The target is a glycosyl transferase family 28 C-terminal domain-containing protein from Salinicola: MIFLTAGGQLPFDRLAEVALEGARSLPEEPVIYQAGPGGTAWFEHRDVPANLAVEEFMEVGRHRKLMVEARWVVSHAGMGSLLPLLEQARPVLVFPRLKRYREHRNDHQLDTAIAMRERFGLAFYTESQALISQLAQTLSATDDSKLELIERRREEFGHRLQGMLESRVR

The starting design is a 77-residue minibinder: SRFDKIKRIIEKGLGERAEKYPEEADKIADKLSYIQEFLGDKKEMASGTKEFKGYESLLKSVKEIIERVEKIVKENQ

The two are predicted to dock like this:
């Protein structure tokens, strides 16, 4: 299944669109979207496919279970959301909020996404269609060599993250 | 408590600083926006725990500080 998280600050309509169109493109795949405060409103007058579940907030046990079970976690570029994913070496696709869409007052999430790519090799996307295409491609490409590469990158992420946290954060 | 300490640091280090140095208010608003995002993420990951109310209260305080600082930003444009 695919798990998407917008965090706990604001709605994220472009990520809601990724969740909806991703679920439509993958009708046999369970898709679960943690929409954040007010984020369910975007869906109120749309046809939500049966494989998409939208939840404004999640109890922490459920949130953590979905992070572990998902074959992809799609996350906004908030450090409070990304740090637990990196610590557990989860397969993450990053979708930053952008100033040009009035999603934040500045591009700090884009800066975070660039830093996470540079330091940990995390892929990020700024266009919803590219991200939707990646989700569809991953379902159809269950290559064992690709899975081994993802597993190895996960281990590297855990080691690098621990070193960074020990050297930088108070 | 830990949350009370964080609230005081944010108020003194950012809220009161923006009032004292209005020329810094736009940069301070950027920092507050990042803090608000981080606290929102932590609140989401704390749902169903004893820490949830602490994050919720702190986030409410940060929103009020942001409103004060954004007003200063607008007044200095």
């Amino acid at each position: 299944m695919i798990f998407l998280t917008a965090g706990g600050q604001l709605p994220f309509d472009r990520l809601a669109e990724v969740a909806l169109e991703g679920a439509r493109s993958l009708p046999e795949e369970p898709v679960i979207y943690q929409a954040g405060p007010g984020g369910t409103a975007w869906f109120e007058h749309r046809d939500v496919p049966a494989n998409l579940a939208v939840e404004e907030f999640m109890e922490v046990g459920r949130h953590r279970k979905l992070m572990v079970e998902a074959r992809w976690v799609v996350s906004h570029a908030g450090m409070g959301s990304l740090l637990p994913l990196l610590e557990q070496a989860r397969p993450v696709l990053v979708f930053p909020r952008l100033k040009r869409y009035r999603e934040h007052r500045n591009d700090h999430q884009l800066d975070t996404a660039i830093a996470m790519r540079e330091r940990f090799g995390l892929a990020f996307y700024t266009e919803s269609q590219a991200l939707i295409s990646q989700l569809a491609q991953t379902l159809s490409a269950t290559d064992d060599s690709k899975l081994e590469l993802i597993e190895r990158r996960r281990e590297e992420f855990g080691h690098r993250l621990q070193g960074m946290l020990e050297s930088r954060v108070r | 408590s830990r949350f009370d300490k964080i609230k005081r640091i944010i108020e003194k280090g950012l809220g009161e600083r923006a009032e004292k140095y209005p020329e810094e208010a736009d940069k301070i608003a950027d920092k507050l926006s990042y803090i608000q995002e981080f606290l929102g993420d932590k609140k989401e990951m704390a749902s169903g725990t004893k820490e949830f109310k602490g994050y919720e209260s702190l986030l409410k305080s940060v929103k009020e500080i942001i409103e004060r600082v954004e007003k200063i930003v607008k007044e200095n444009q």

The binder's second helix lies across the site, from the target's Arg105 loop, past the polar region around His76, Gly80 and Ser81, to Gln34 and His63. Every structure and outcome here is a computed view of the interface rather than a laboratory measurement. All mutations are in the binder, and each variant is compared with the parent sequence, the best design so far.

Ala29 rests against target Arg105. With tyrosine in place of Ala29, is predicted binding stronger or weaker? Much weaker. No reliable pose emerges, perhaps because the ring needs more room than this spot offers.

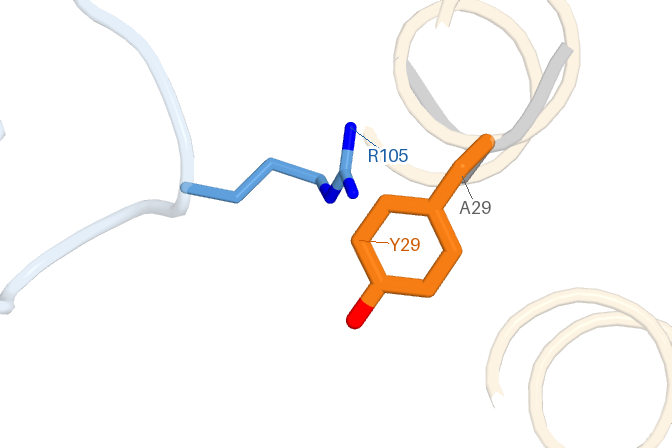
Tyrosine in place of Ala29, overlaid on the parent pose near target Arg105, with the old side chain gray, the new one orange and target residues blue. In every panel, a dashed line is a polar contact in that particular model; only those that persist from model to model count as bonds in the text.

Asp30 forms a salt bridge with target Arg105 and a hydrogen bond with Asn106, while Glu44 contacts target Gln34, Met58 and His63. Can threonine in place of Asp30 and serine in place of Glu44 improve predicted binding? No, the variant falls far short. Thr30 only grazes Asn106, and Ser44 meets target Gly7 and the Met58 backbone. Losing the salt bridge and other Arg105 contacts may contribute.

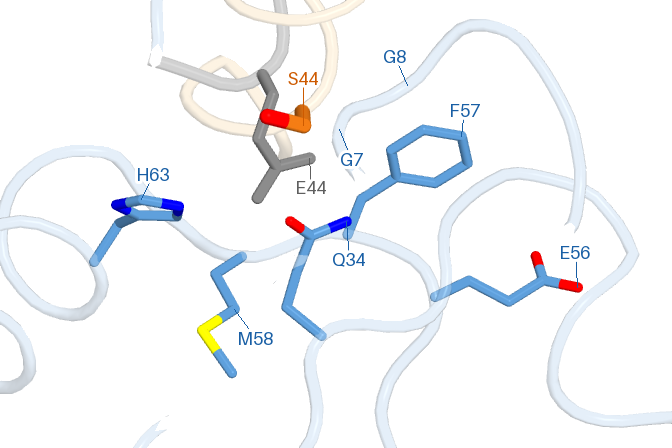
Serine in place of Glu44, near target Gly7, Gln34, Met58 and His63.

Phe38 lies against target Gly80, and Glu44 hydrogen-bonds to target Met58 and His63. Where does a variant with tyrosine in place of Phe38 and lysine in place of Glu44 stand in predicted binding? Far behind the parent sequence. Its placement is uncertain, and either the added hydroxyl or the reversed charge could be responsible.

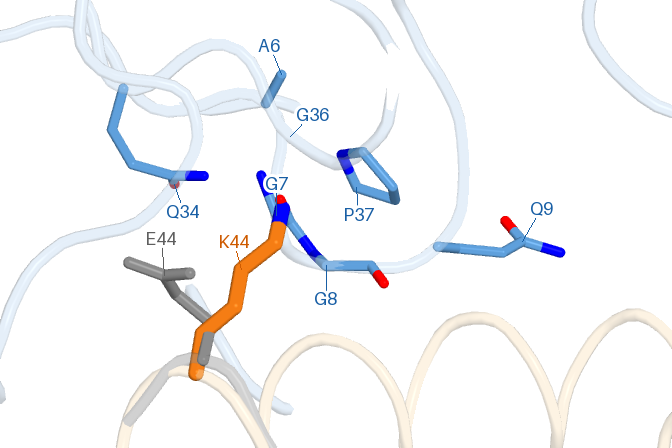
Lysine in place of Glu44, overlaid on the parent pose near target Gly7 and Gln34.

Asp41 hydrogen-bonds to target His76, Gly80 and Ser81, and Ser47 pairs backbones with target Val60. Do glutamine in place of Asp41 and asparagine in place of Ser47 strengthen or weaken modelled binding? They weaken it greatly, leaving no dependable pose. Backbone NH groups suit a compact carboxylate, so the longer, neutral glutamine may fit poorly.

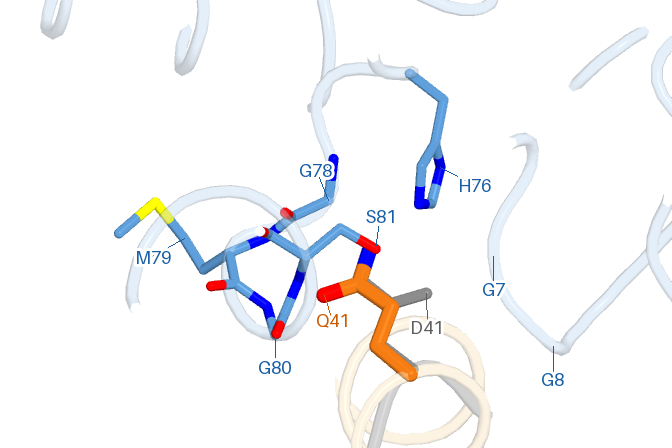
Glutamine in place of Asp41, overlaid on the parent pose near target His76, Gly80 and Ser81.

Ser33 touches target Arg105, and Ser47 has only its backbone bond to Val60. Can a variant with alanine in place of Ser33 and valine in place of Ser47 out-bind the parent sequence? Yes, it is predicted to, and both mutations carry forward. The old contacts persist, and Val47 adds packing against target Met58 and Glu59. That packing may help, as may alanine's preference for helices.

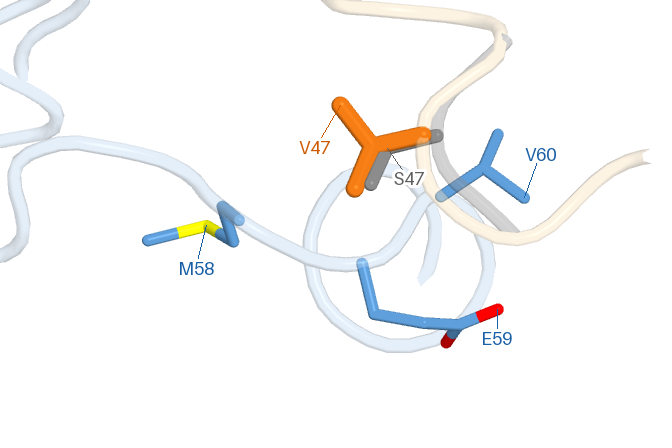
Valine in place of Ser47, beside target Met58, Glu59 and Val60.

Glu37 touches target Gly78 and hydrogen-bonds to His108 and Gln109, while Glu44 meets target Gly7, Gln34, Met58 and His63. Where do aspartate in place of Glu37 and glycine in place of Glu44 leave computed binding? About level, so the parent sequence stays. Asp37 keeps both bonding partners and adds target His104, and the Gly44 backbone bonds to Gln34. Gains may offset lost packing.

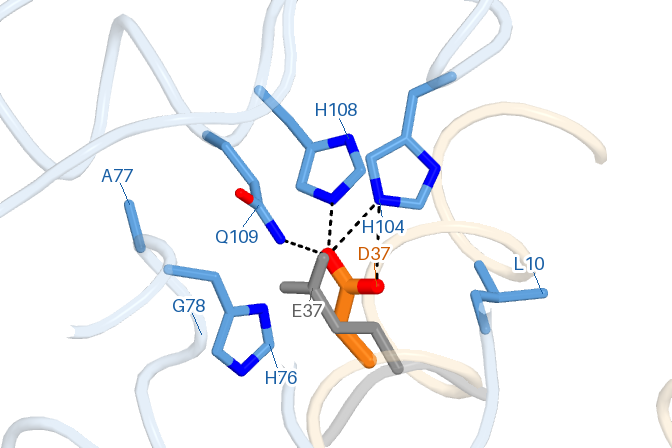
Aspartate in place of Glu37, near target His104, His108 and Gln109.

Glu37 bonds to target His108 and Gln109, and Glu70, on the binder's third helix, pairs with the charge of target Arg105. With glutamine in place of Glu37 and proline in place of Glu70, is expected binding stronger or weaker? Far weaker, with no convincing pose. Two negative charges disappear, and proline may also distort the helix.

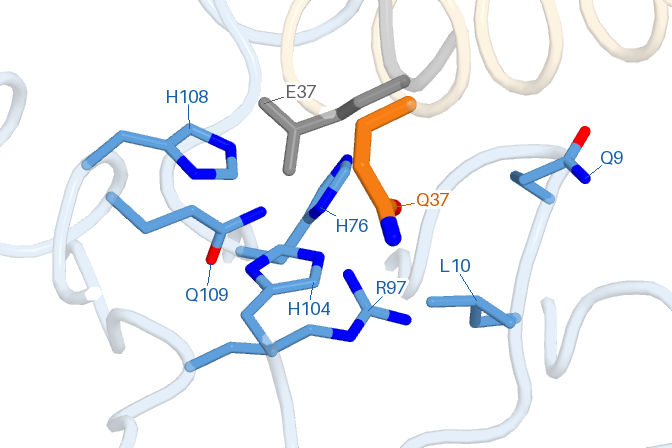
Glutamine in place of Glu37, overlaid on the parent pose near target His108 and Gln109.

Met45 leans on target His63. Can leucine in place of Met45 raise predicted affinity? No, it falls well short. Leu45 still touches His63, so the contacts do not explain this large loss.

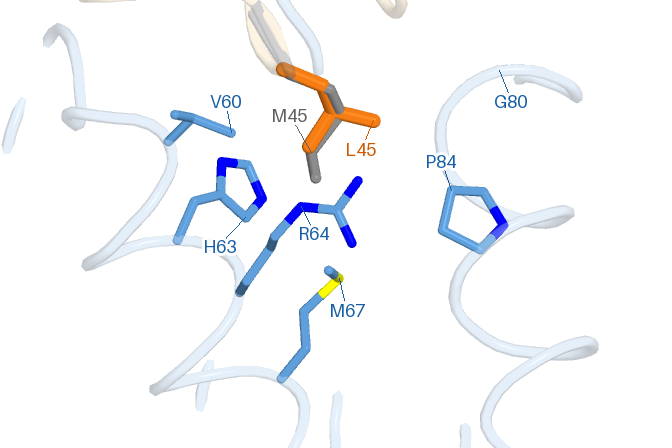
Leucine in place of Met45, near target His63, Arg64 and Met67.

Phe38 sits against target Met79 and Gly80, while Lys43 just brushes target Gly8. Where do leucine in place of Phe38 and phenylalanine in place of Lys43 put modelled binding? Far behind the parent sequence. Phe43 gains packing on target Gly8, Pro37 and Phe57, but Leu38 has no lasting contact and binder Glu44 loses its bond to Met58. The losses may outweigh the gain.

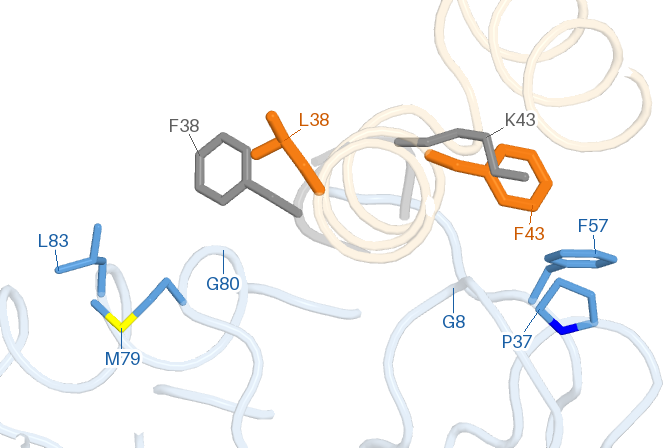
Leucine in place of Phe38 and phenylalanine in place of Lys43, with target Gly8, Pro37, Phe57, Met79 and Gly80.

Ala29 now only skims target Arg105, and Phe38 contacts target Met79 and Gly80. Do glutamate in place of Ala29 and tryptophan in place of Phe38 make a stronger or weaker predicted binder? A much weaker one, which cannot be placed reliably. Either larger side chain could crowd the interface.

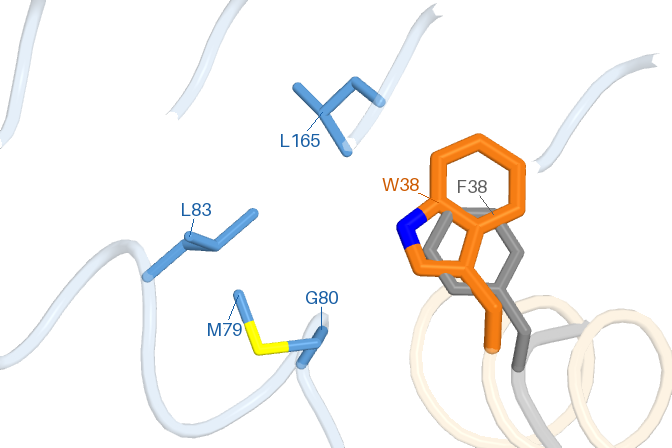
Tryptophan in place of Phe38, near target Met79, Gly80, Leu83 and Leu165.

Asp26 holds target Arg105 through a salt bridge and a backbone hydrogen bond, and Met45 touches target His63. Can lysine in place of Asp26 and phenylalanine in place of Met45 improve computed binding? No, it drops sharply, and no clear pose remains. Lysine may repel Arg105, and a rigid ring may not fit where methionine does.

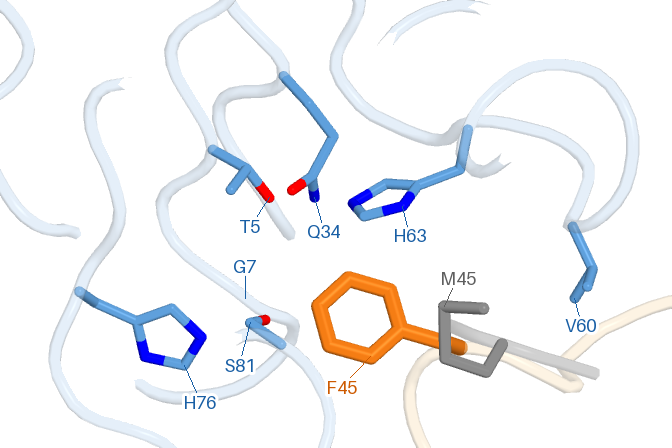
Phenylalanine in place of Met45, near target Val60, His63 and Ser81.

Glu44 lies against target Gly7, Gln34 and His63 and bonds to the Met58 backbone. Where does asparagine in place of Glu44 stand in predicted binding? Ahead, and this variant becomes the parent sequence. Asn44 nestles against target Gly7 and Gly8 and hydrogen-bonds to Gln34, while binder Met45 gains contact with target Met67. The shorter amide appears to suit this glycine-lined spot while still reaching a polar partner.

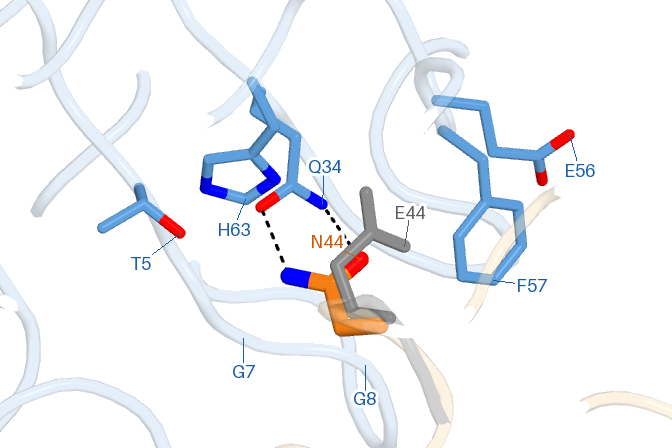
Asparagine in place of Glu44, near target Gly7, Gly8 and Gln34.

Asp26 pairs with target Arg105, and Asp41 bonds to target His76, Gly80 and Ser81. With tryptophan in place of Asp26 and serine in place of Asp41, is modelled binding stronger or weaker? Much weaker, without a trustworthy pose. Each mutation removes a well-connected carboxylate, so either could account for the loss.

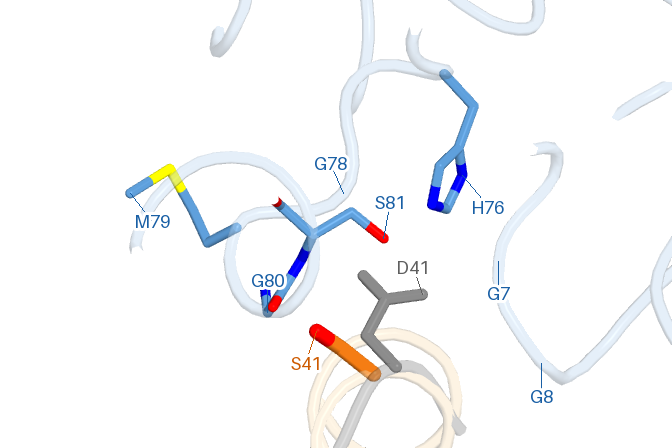
Serine in place of Asp41, overlaid on the parent pose near target His76, Gly80 and Ser81.

Glu37 now bonds to target His104 and Gln109 and touches Gly78 and His108, while binder Ile66 makes no consistent target contact. Can aspartate in place of Glu37 and tyrosine in place of Ile66 improve predicted binding? Yes, and both are kept. Asp37 rests against His104 and His108 and bonds to His108 and Gln109. Binder Tyr66 and Glu70 both gain packing against target Arg105. Enclosing that arginine plausibly helps, although neither mutation is tested alone.

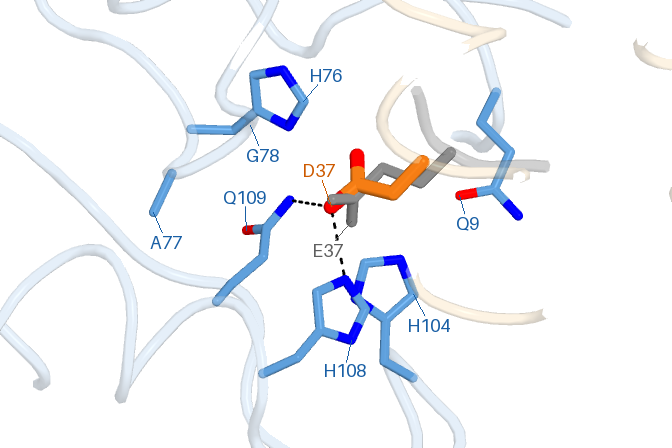
Aspartate in place of Glu37, among target Gly78, His104, His108 and Gln109.

Asp41 retains its bonds to target His76, Gly80 and Ser81, and Lys43 now bonds to the backbone of target Gly8. Where do glutamine in place of Asp41 and glutamine in place of Lys43 leave expected binding? Far behind the parent sequence, with the pose unresolved. This second loss involving Gln41 points toward the aspartate, though Lys43 may matter too.

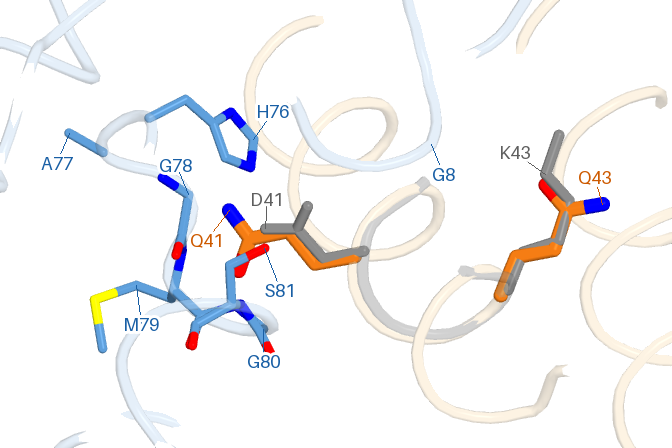
Glutamine in place of both Asp41 and Lys43, overlaid on the parent pose near target Gly8, His76 and Ser81.

Asp37 bonds to target His108 and Gln109, one helical turn from Asp41 and its bonds around target Ser81. Do serine in place of Asp37 and serine in place of Asp41 strengthen or weaken predicted binding? They weaken it severely, and no credible pose is found. Serine is uncharged and probably too short to maintain these networks.

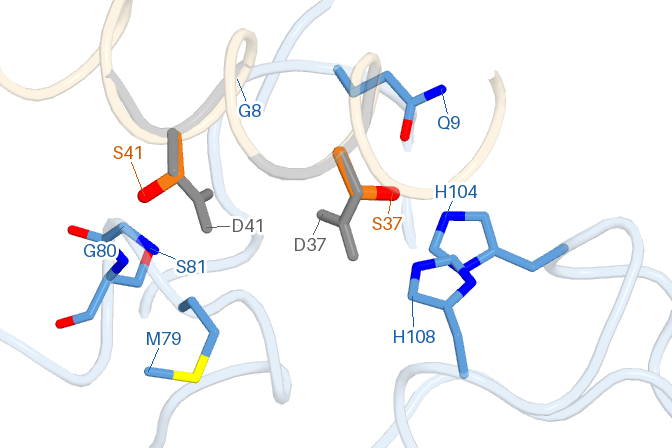
Serine in place of both Asp37 and Asp41, overlaid on the parent pose near target Ser81, His104 and His108.

Ile9, on the binder's first helix, scarcely reaches target Val169. Can leucine in place of Ile9 increase computed affinity? No, it roughly ties, and the parent sequence stays. Leu9 makes no persistent contact, suggesting that this position contributes little to the interface.

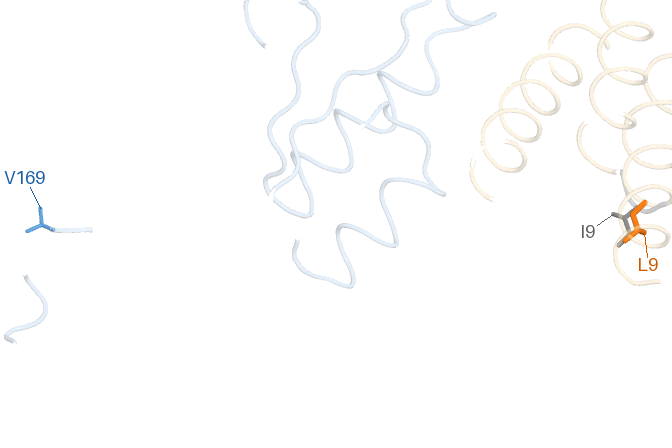
Leucine in place of Ile9, near target Val169.

Asp41 fits against target Gly78, Gly80 and Ser81 and also bonds to His76. Where does tyrosine in place of Asp41 stand in predicted binding? Far behind the parent sequence, with no secure placement. Like glutamine and serine, tyrosine lacks the carboxylate this site seems to need, and its bulk may add a clash.

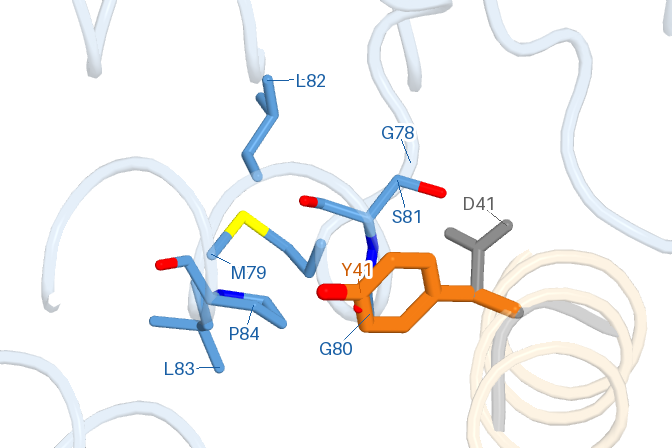
Tyrosine in place of Asp41, overlaid on the parent pose near target Gly78, Gly80 and Ser81.

The best design overall carries Ala33, Asp37, Asn44, Val47 and Tyr66. Its interface is modelled with confidence, and it is predicted to bind far better than the starting design.

Its sequence is: SRFDKIKRIIEKGLGERAEKYPEEADKIADKLAYIQDFLGDKKNMAVGTKEFKGYESLLKSVKEIYERVEKIVKENQ

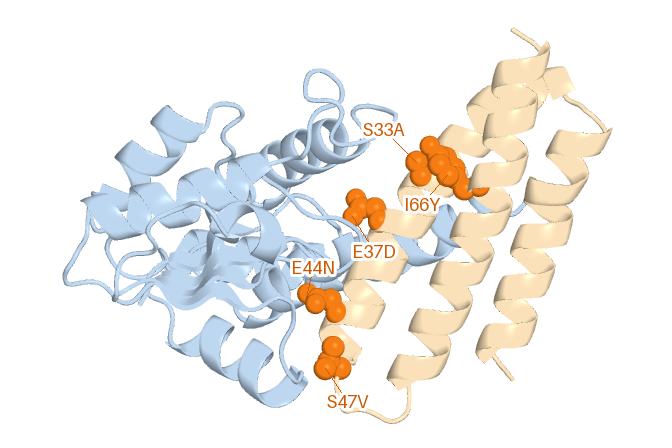
The final complex, with the target pale blue, the binder pale orange and side chains that differ from the start as orange spheres.

The predictions favor a binder helix that presents short acidic side chains to the middle of the site: Asp41 for target His76, Gly80 and Ser81, and Asp37 for target His108 and Gln109, where glutamate also serves. They also favor surrounding target Arg105 with the binder's acidic Asp26, Asp30 and Glu70, small Ala29 and Ala33, and aromatic Tyr66. Elsewhere, the preferred binder has Phe38 against target Gly80 and Leu165, a short amide at 44 for target Gln34, flexible Met45 against target His63 and Arg64, and a compact hydrophobic residue at 47 beside target Phe57 through Val60.

The clearest things to avoid in the binder, each predicted from a single mutation, are tyrosine at 29 or 41 and leucine at 45. Replacing Phe38 or removing the acids around target Arg105 also looks unfavorable, though that evidence comes only from paired mutations.